Substitutions in an antibody Fv directed at a DUF1330 protein

The target was a DUF1330 domain-containing protein from Rhodobacterales.

Target sequence: MTATVIALVTLREDQQLALSEYLRVTEPLLKKAGGRVVKRFEINEVIVGHRPARSVVIVEYPDRAAVDSVFESPEYKGIIPVRDIAFADYHVSIVET

Starting Fv, numbered sequentially along each chain: VH: EVQLVQSGAEVKKPGESLKISCKGSGYSSTKYIDGWVRQMPGKGLEWMGMINFENSETRYSPSFQGQVTISADKSITTAYLQWSSLKASDTAMYYCARRPPESPNQYSFPWGQGTLVTVSS VL: DIVMTQTPLSSPVTLGQPASISCRSSQSLESWLLIEGLSWLQQRPGQPPRLLIYKSSKRPSGVPDRFSGSGAGTDFTLKISRVEAEDVGVYYCMQDFHPPYTFGGGTKVEIK

Computed backbone of the complex, before any changes:
Amino acid sequence: MTATVIALVTLREDQQLALSEYLRVTEPLLKKAGGRVVKRFEINEVIVGHRPARSVVIVEYPDRAAVDSVFESPEYKGIIPVRDIAFADYHVSIVET
Amino acid sequence: EVQLVQSGAEVKKPGESLKISCKGSGYSSTKYIDGWVRQMPGKGLEWMGMINFENSETRYSPSFQGQVTISADKSITTAYLQWSSLKASDTAMYYCARRPPESPNQYSFPWGQGTLVTVSS
Amino acid sequence: DIVMTQTPLSSPVTLGQPASISCRSSQSLESWLLIEGLSWLQQRPGQPPRLLIYKSSKRPSGVPDRFSGSGAGTDFTLKISRVEAEDVGVYYCMQDFHPPYTFGGGTKVEIK
């Protein structure tokens, strides 16, 4: 059963080098796991409440094990310090579909 | 409003050193990336490298690695481009460009006015 | 580094007629997180470059709507729907997807 993941993303605009390193490490992990970006949104205007993110990315994986193969990998764990520099806010969740 | 003001034109001889500057104004933060761009007479734009003001990390294009030094002083919001020994082939216009944080609907990419560097014997 | 290839090198245009400029990147300007980091710059004679289009197709305020950008992945286009005398200059594509940034070779737009 496919697993759908939502990422709520706010970049630190002054940390493009950290972002580049994060993408360099995570892109192959996502590709190897069979992850596929379904949709990206930019949040232009907040109608109610706080801005939840600058953008939203929806990724489908073949199954939950594929998701875990990315986020539990030694490569991903090793890049967490760089991730924490690159993003002002960053949330990744599995959603019901 | 973000503005970038570069130091004035320079006339130098081969072998001399030079440090040119790019001072930003209108920022509420020092968390930005400054890039330097070379334009040789009658030629296109070449990205030389960039510096992160927060941590002084630099990244150079391969053709400029080891040829120039990029530095910054965040206390005065100023980036620098520096040569230890100029060559006649360094004769060019040099621009700074800065990526400030902006709203998604009004992306800004300000450029300085340029610094003409002339290197001749 | 990502190589940006622009065509044509020169685009002589009759006033009021359209112009089209192409840019091709050596690798995709998309990742799983980022929407395209392709920009178009305009450099009028004797002036610094200015931003014309960002994120492939978005116009910053103050840029006339006769300028439009399109494309995705590796192939991008800048169009000027009706060329005016003030549009004379050199146009560059630039990727800001992966540092260091790189430029296309430029396209000179001129009135014939």

All structures and outcomes described here were predicted, and none rests on a binding measurement.

1. The first candidate carried light P99L, replacing a CDR-L3 proline that rested against target helix residues L17 and S20. It was inferior by the score, and the starting design remained the incumbent. Leucine only grazed those residues, and losses elsewhere included the hydrogen bond from light H98 to target S20. Proline's rigidity may have helped position the loop.

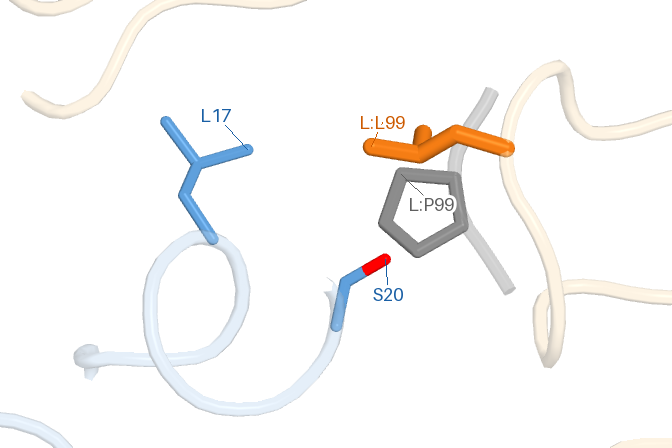
Light P99L beside target L17 and S20, with the old binder laid onto the new pose (old side chain gray, new orange, target residues blue). Throughout, dashed lines are the polar contacts of just the one model drawn; the text follows the consensus of the predictions, so the two can differ.

2. Heavy N105G removed a CDR-H3 side chain that brushed target N44. The score was essentially unchanged, and the incumbent stayed. Glycine had no lasting target contact, although light S31 now met target L23. The asparagine probably contributed little.

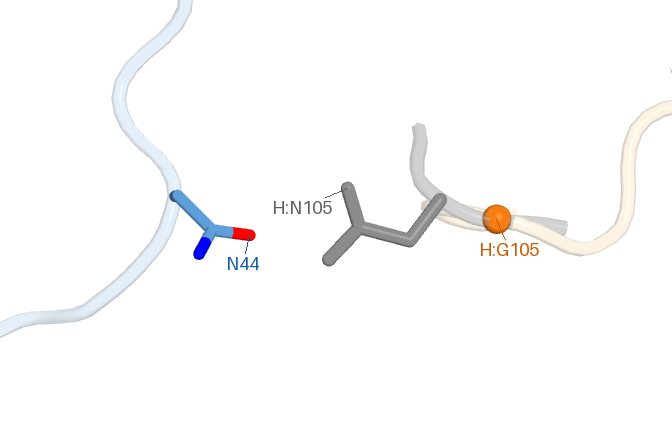
Heavy N105G near target N44.

3. In CDR-L1, light S31D replaced a serine whose backbone hydrogen-bonded to target R40. This candidate proved inferior and was dropped. It could not be placed reliably on the target, so no contacts explain the result, though a negative charge near R40 was evidently not enough to help.

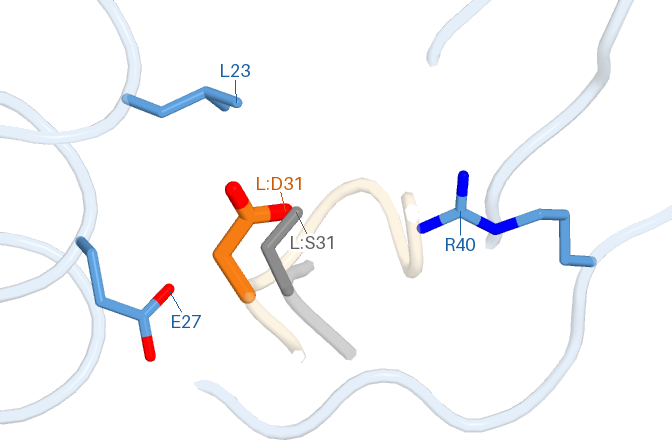
Light S31D with target L23, E27 and R40.

4. Light L34G removed a CDR-L1 leucine that lay against target L19 and L23. Superior by the score, it became the incumbent. Glycine only skimmed target R40, but light S31 gained contact with target L23, and the light F97 backbone hydrogen-bonded to target S20. Light L33 and I35 left target F87 and R40, respectively. Less bulk or a freer backbone may have let the light-chain loops settle against the helix.

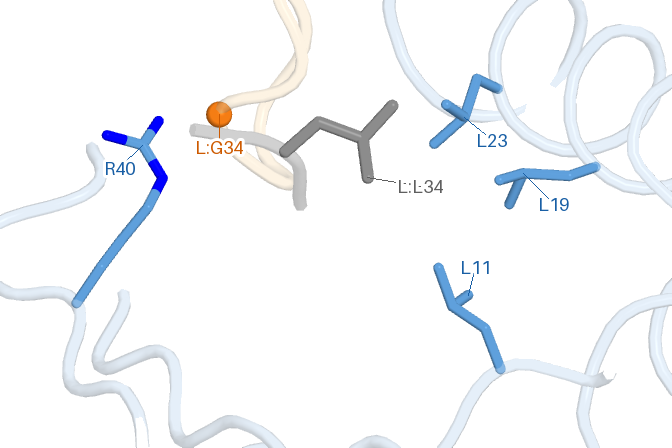
Light L34G among target L11, L19, L23 and R40.

5. Heavy R59K kept the charge of a CDR-H2 arginine in marginal contact with target L17. The score judged it inferior to the incumbent. Lysine made no persistent contact, while heavy K31 gained a salt bridge to target D14 and heavy R99 a hydrogen bond to target Q16. These changes do not readily account for the decline.

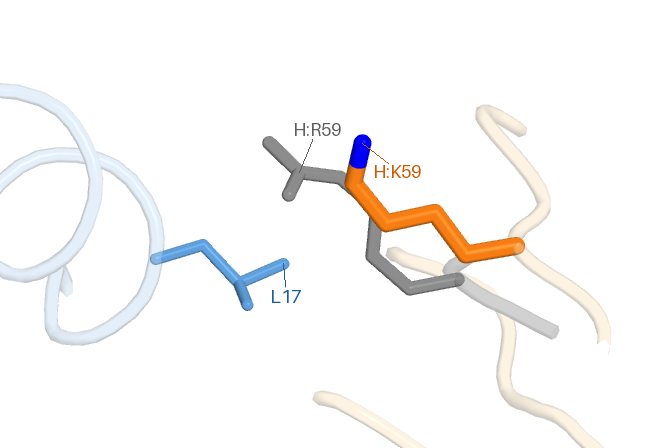
Heavy R59K beside target L17.

6. Heavy I33N + Q106M changed a CDR-H1 isoleucine that touched target L17 and a CDR-H3 glutamine with no stable target contact. The pair was far superior, and both substitutions were carried forward. Heavy N33 hydrogen-bonded to target Q16 and the backbone of target D14, whereas heavy M106 stayed unengaged. Heavy N52 also added a hydrogen bond to target D14, and heavy R99 leaned on target Q16. A small amide plausibly suited this polar stretch, but neither substitution was tested alone.

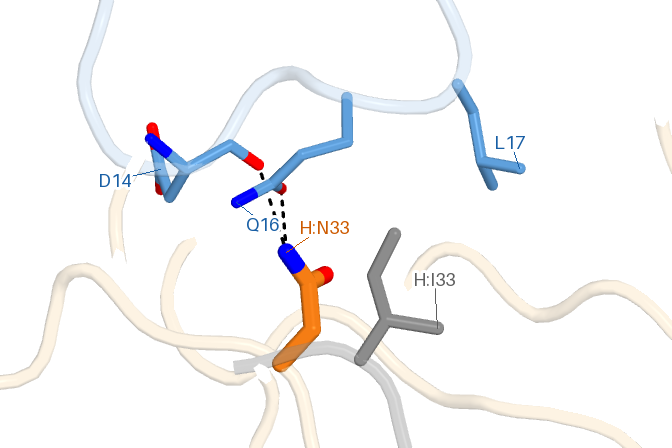
Heavy I33N with target D14, Q16 and L17.

7. Light F97Y added a hydroxyl to a CDR-L3 residue whose backbone bonded to target S20. The result was far inferior to the new incumbent. That bond survived, but light W32 lost target Y22, and light L33 exchanged target L19 for F87. The hydroxyl may have disturbed the seating of neighbouring CDR-L1.

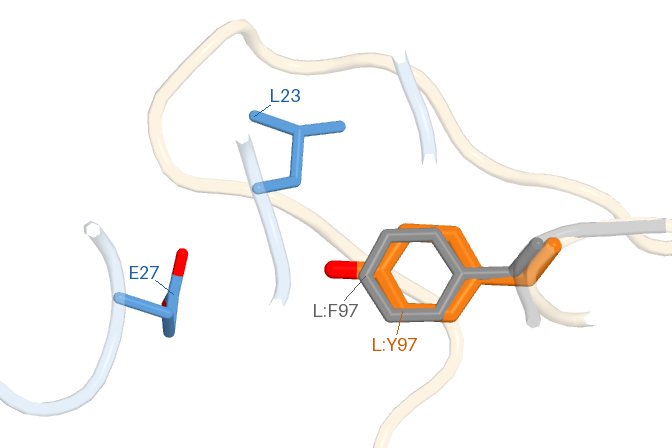
Light F97Y near target L23 and E27.

8. Heavy P101I + light S31N altered a CDR-H3 proline lying against target E13 and the serine that touched target L23 and bonded to R40. By the score, this candidate was far inferior. Heavy I101 reached target E13 and D14, while light N31 kept target L23 but lost the R40 bond. Light L33 now bonded to target R40 through its backbone and traded target L19 for F87. This suggests a rearranged CDR-L1, though either substitution could have caused the decline.

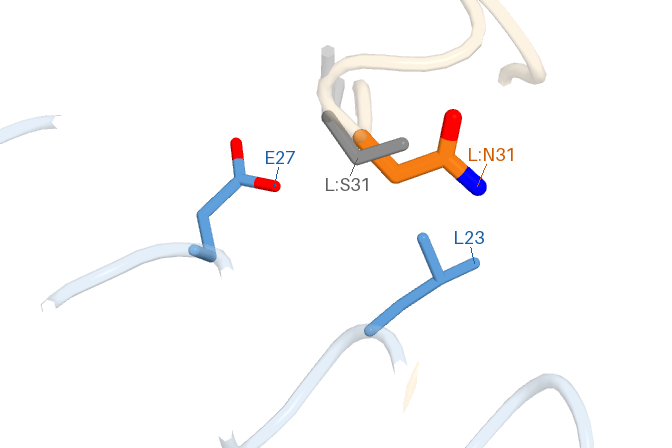
Light S31N with target L23 and E27.

9. Light S31H placed a ring at the same serine, beside target L23 and R40. It scored as inferior and was not retained. Histidine preserved both contacts, yet light L33 again moved from target L19 to F87. Together with the aspartate and asparagine candidates, this suggested that the position had little tolerance for side chains larger than serine.

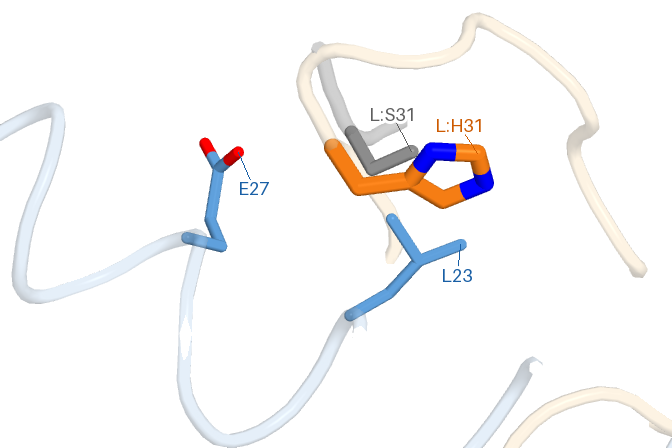
Light S31H with target L23 and E27.

10. Light W32I replaced a CDR-L1 tryptophan that nestled among target Y22, L23, L30, V57 and Y90 and hydrogen-bonded to T26. The candidate was inferior by a wide margin. Isoleucine kept the backbone bonds to target E27 and R40 and touched L23, E27, L30 and V37, but lost Y22, V57, Y90 and the T26 bond. The site apparently called for the reach and ring NH of an indole, which an aliphatic side chain could not supply.

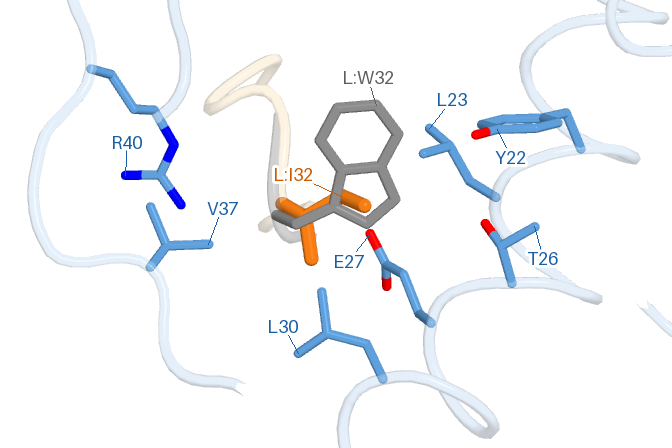
Light W32I among target Y22, L23, T26, E27, L30, V37 and R40.

11. Heavy S103W enlarged a CDR-H3 serine that had no regular partner on the target. It scored about level with the incumbent, which was kept. Tryptophan lay against target E13, and light F97 met target L23. Covering a charged loop residue presumably offered little hydrophobic benefit.

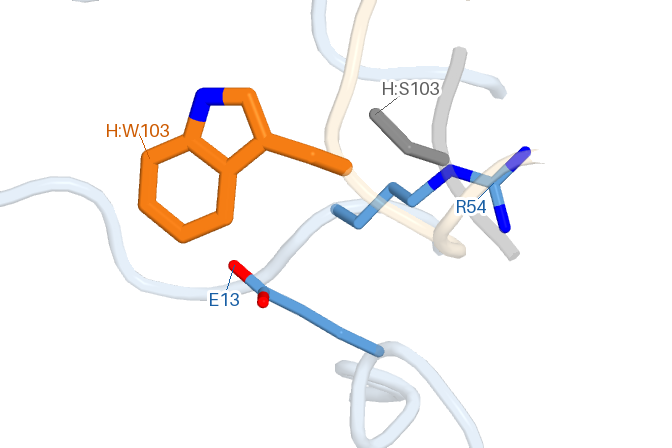
Heavy S103W near target E13 and R54.

12. Light H98Q exchanged a CDR-L3 histidine then resting on target R24. Neither superior nor inferior, it was not adopted. Glutamine instead contacted target S20 and hydrogen-bonded to its backbone, perhaps trading one modest interaction for another.

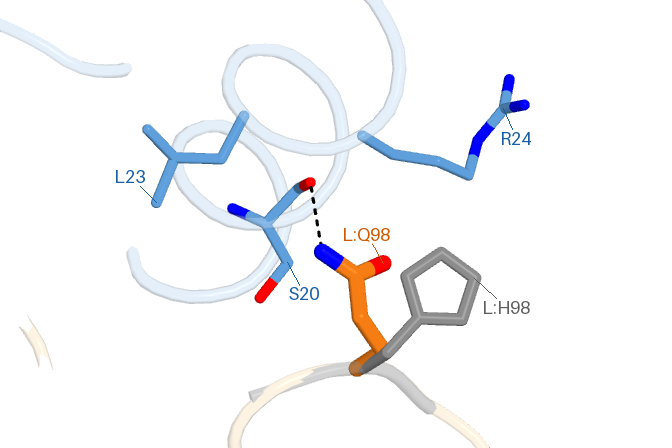
Light H98Q beside target S20, L23 and R24.

13. Light L33R put a charge in place of the CDR-L1 leucine seated on target L19 and L23. The score rated it far inferior. No dependable arrangement of the complex emerged, so its contacts are unknown. The cost of burying arginine against nonpolar side chains is a plausible cause.

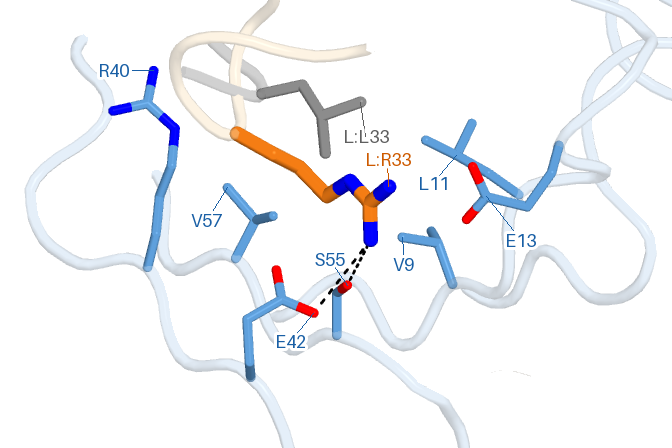
Light L33R with target V9, L11, E13, R40, E42, S55 and V57.

14. Heavy P104A replaced a CDR-H3 proline without consistent target contact. The score hardly moved, leaving the incumbent in place. Alanine was likewise unengaged, although heavy E102 and S103 gained hydrogen bonds to target E13. Added loop flexibility may have offset those bonds.

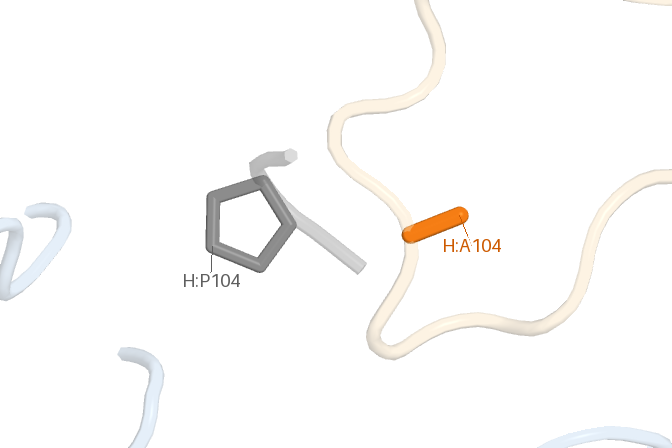
Heavy P104A, with the old binder laid onto the new pose and no target residue near enough to draw.

15. Light G34Q restored a side chain where glycine only skimmed target R40. This was inferior, and glycine stayed. Glutamine occupied target L19 and L23, as the original leucine had, while light L33 shifted from target L19 to F87 and light I35 returned to target R40. Since a polar and a nonpolar residue behaved alike, bulk or backbone freedom probably mattered more than polarity.

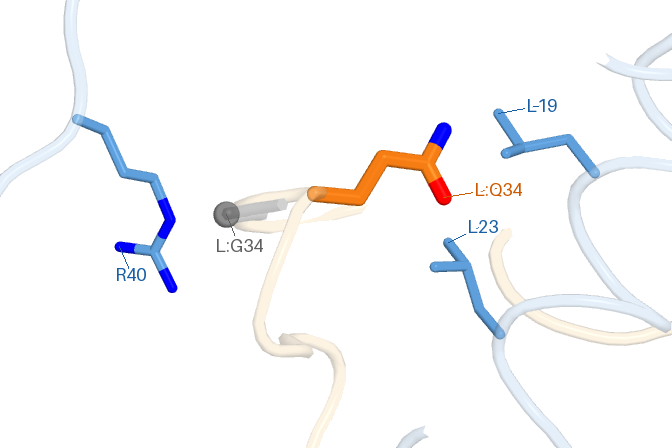
Light G34Q beside target L19, L23 and R40.

16. Heavy P104D + light P99F replaced two prolines, the first clear of the target and the second by then only brushing target L17 and S20. The combination was inferior by the score. Heavy D104 found no partner, while light F99 pressed on target L17 and made a backbone hydrogen bond to target R24. Despite further gains at target E13 and L23, heavy N52 lost a bond to target D14, and light L33 left target L19. The result fitted a preference for proline at light 99, but did not isolate it.

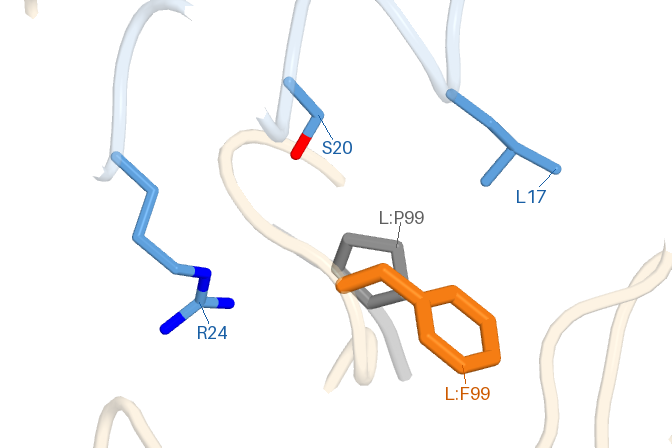
Light P99F with target L17, S20 and R24.

The best design overall was candidate 6, which combined light L34G with heavy I33N + Q106M. It was far superior to the start by the score, and its interface was predicted with confidence.

Final Fv: VH: EVQLVQSGAEVKKPGESLKISCKGSGYSSTKYNDGWVRQMPGKGLEWMGMINFENSETRYSPSFQGQVTISADKSITTAYLQWSSLKASDTAMYYCARRPPESPNMYSFPWGQGTLVTVSS VL: DIVMTQTPLSSPVTLGQPASISCRSSQSLESWLGIEGLSWLQQRPGQPPRLLIYKSSKRPSGVPDRFSGSGAGTDFTLKISRVEAEDVGVYYCMQDFHPPYTFGGGTKVEIK

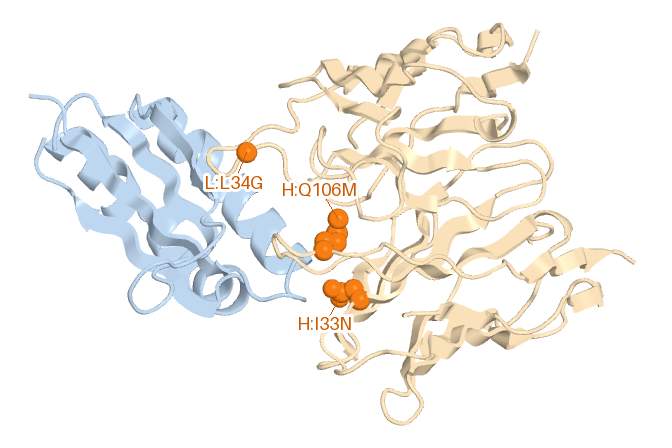
The final complex, with the target pale blue, the binder pale orange and side chains differing from the start as orange spheres.

Against this target, the predictions favor an interface anchored by CDR-L1. Tryptophan at light 32 fills the largely nonpolar site around target Y22, L30, V57 and Y90 and bonds to T26, while leucine at light 33 covers target L19 and L23. Small flanking residues, serine at light 31 and glycine at light 34, appear to let this pair seat properly. Every candidate in which light L33 lost target L19 or gained F87 was inferior.

On the heavy chain, the predictions favor small polar partners for target D14 and Q16, supplied by N52 and N33, although N33 was introduced only alongside M106. They also favor keeping arginine at heavy 59, phenylalanine at light 97 and proline at light 99. Heavy 103 to 105 and light 98 tolerated the single substitutions tried, without benefit. The changes to avoid are a smaller aliphatic residue at light 32, a positive charge at light 33, bulk on either side of that pair, and a hydroxyl on light F97. Extra contacts at the periphery were not enough to improve predicted binding.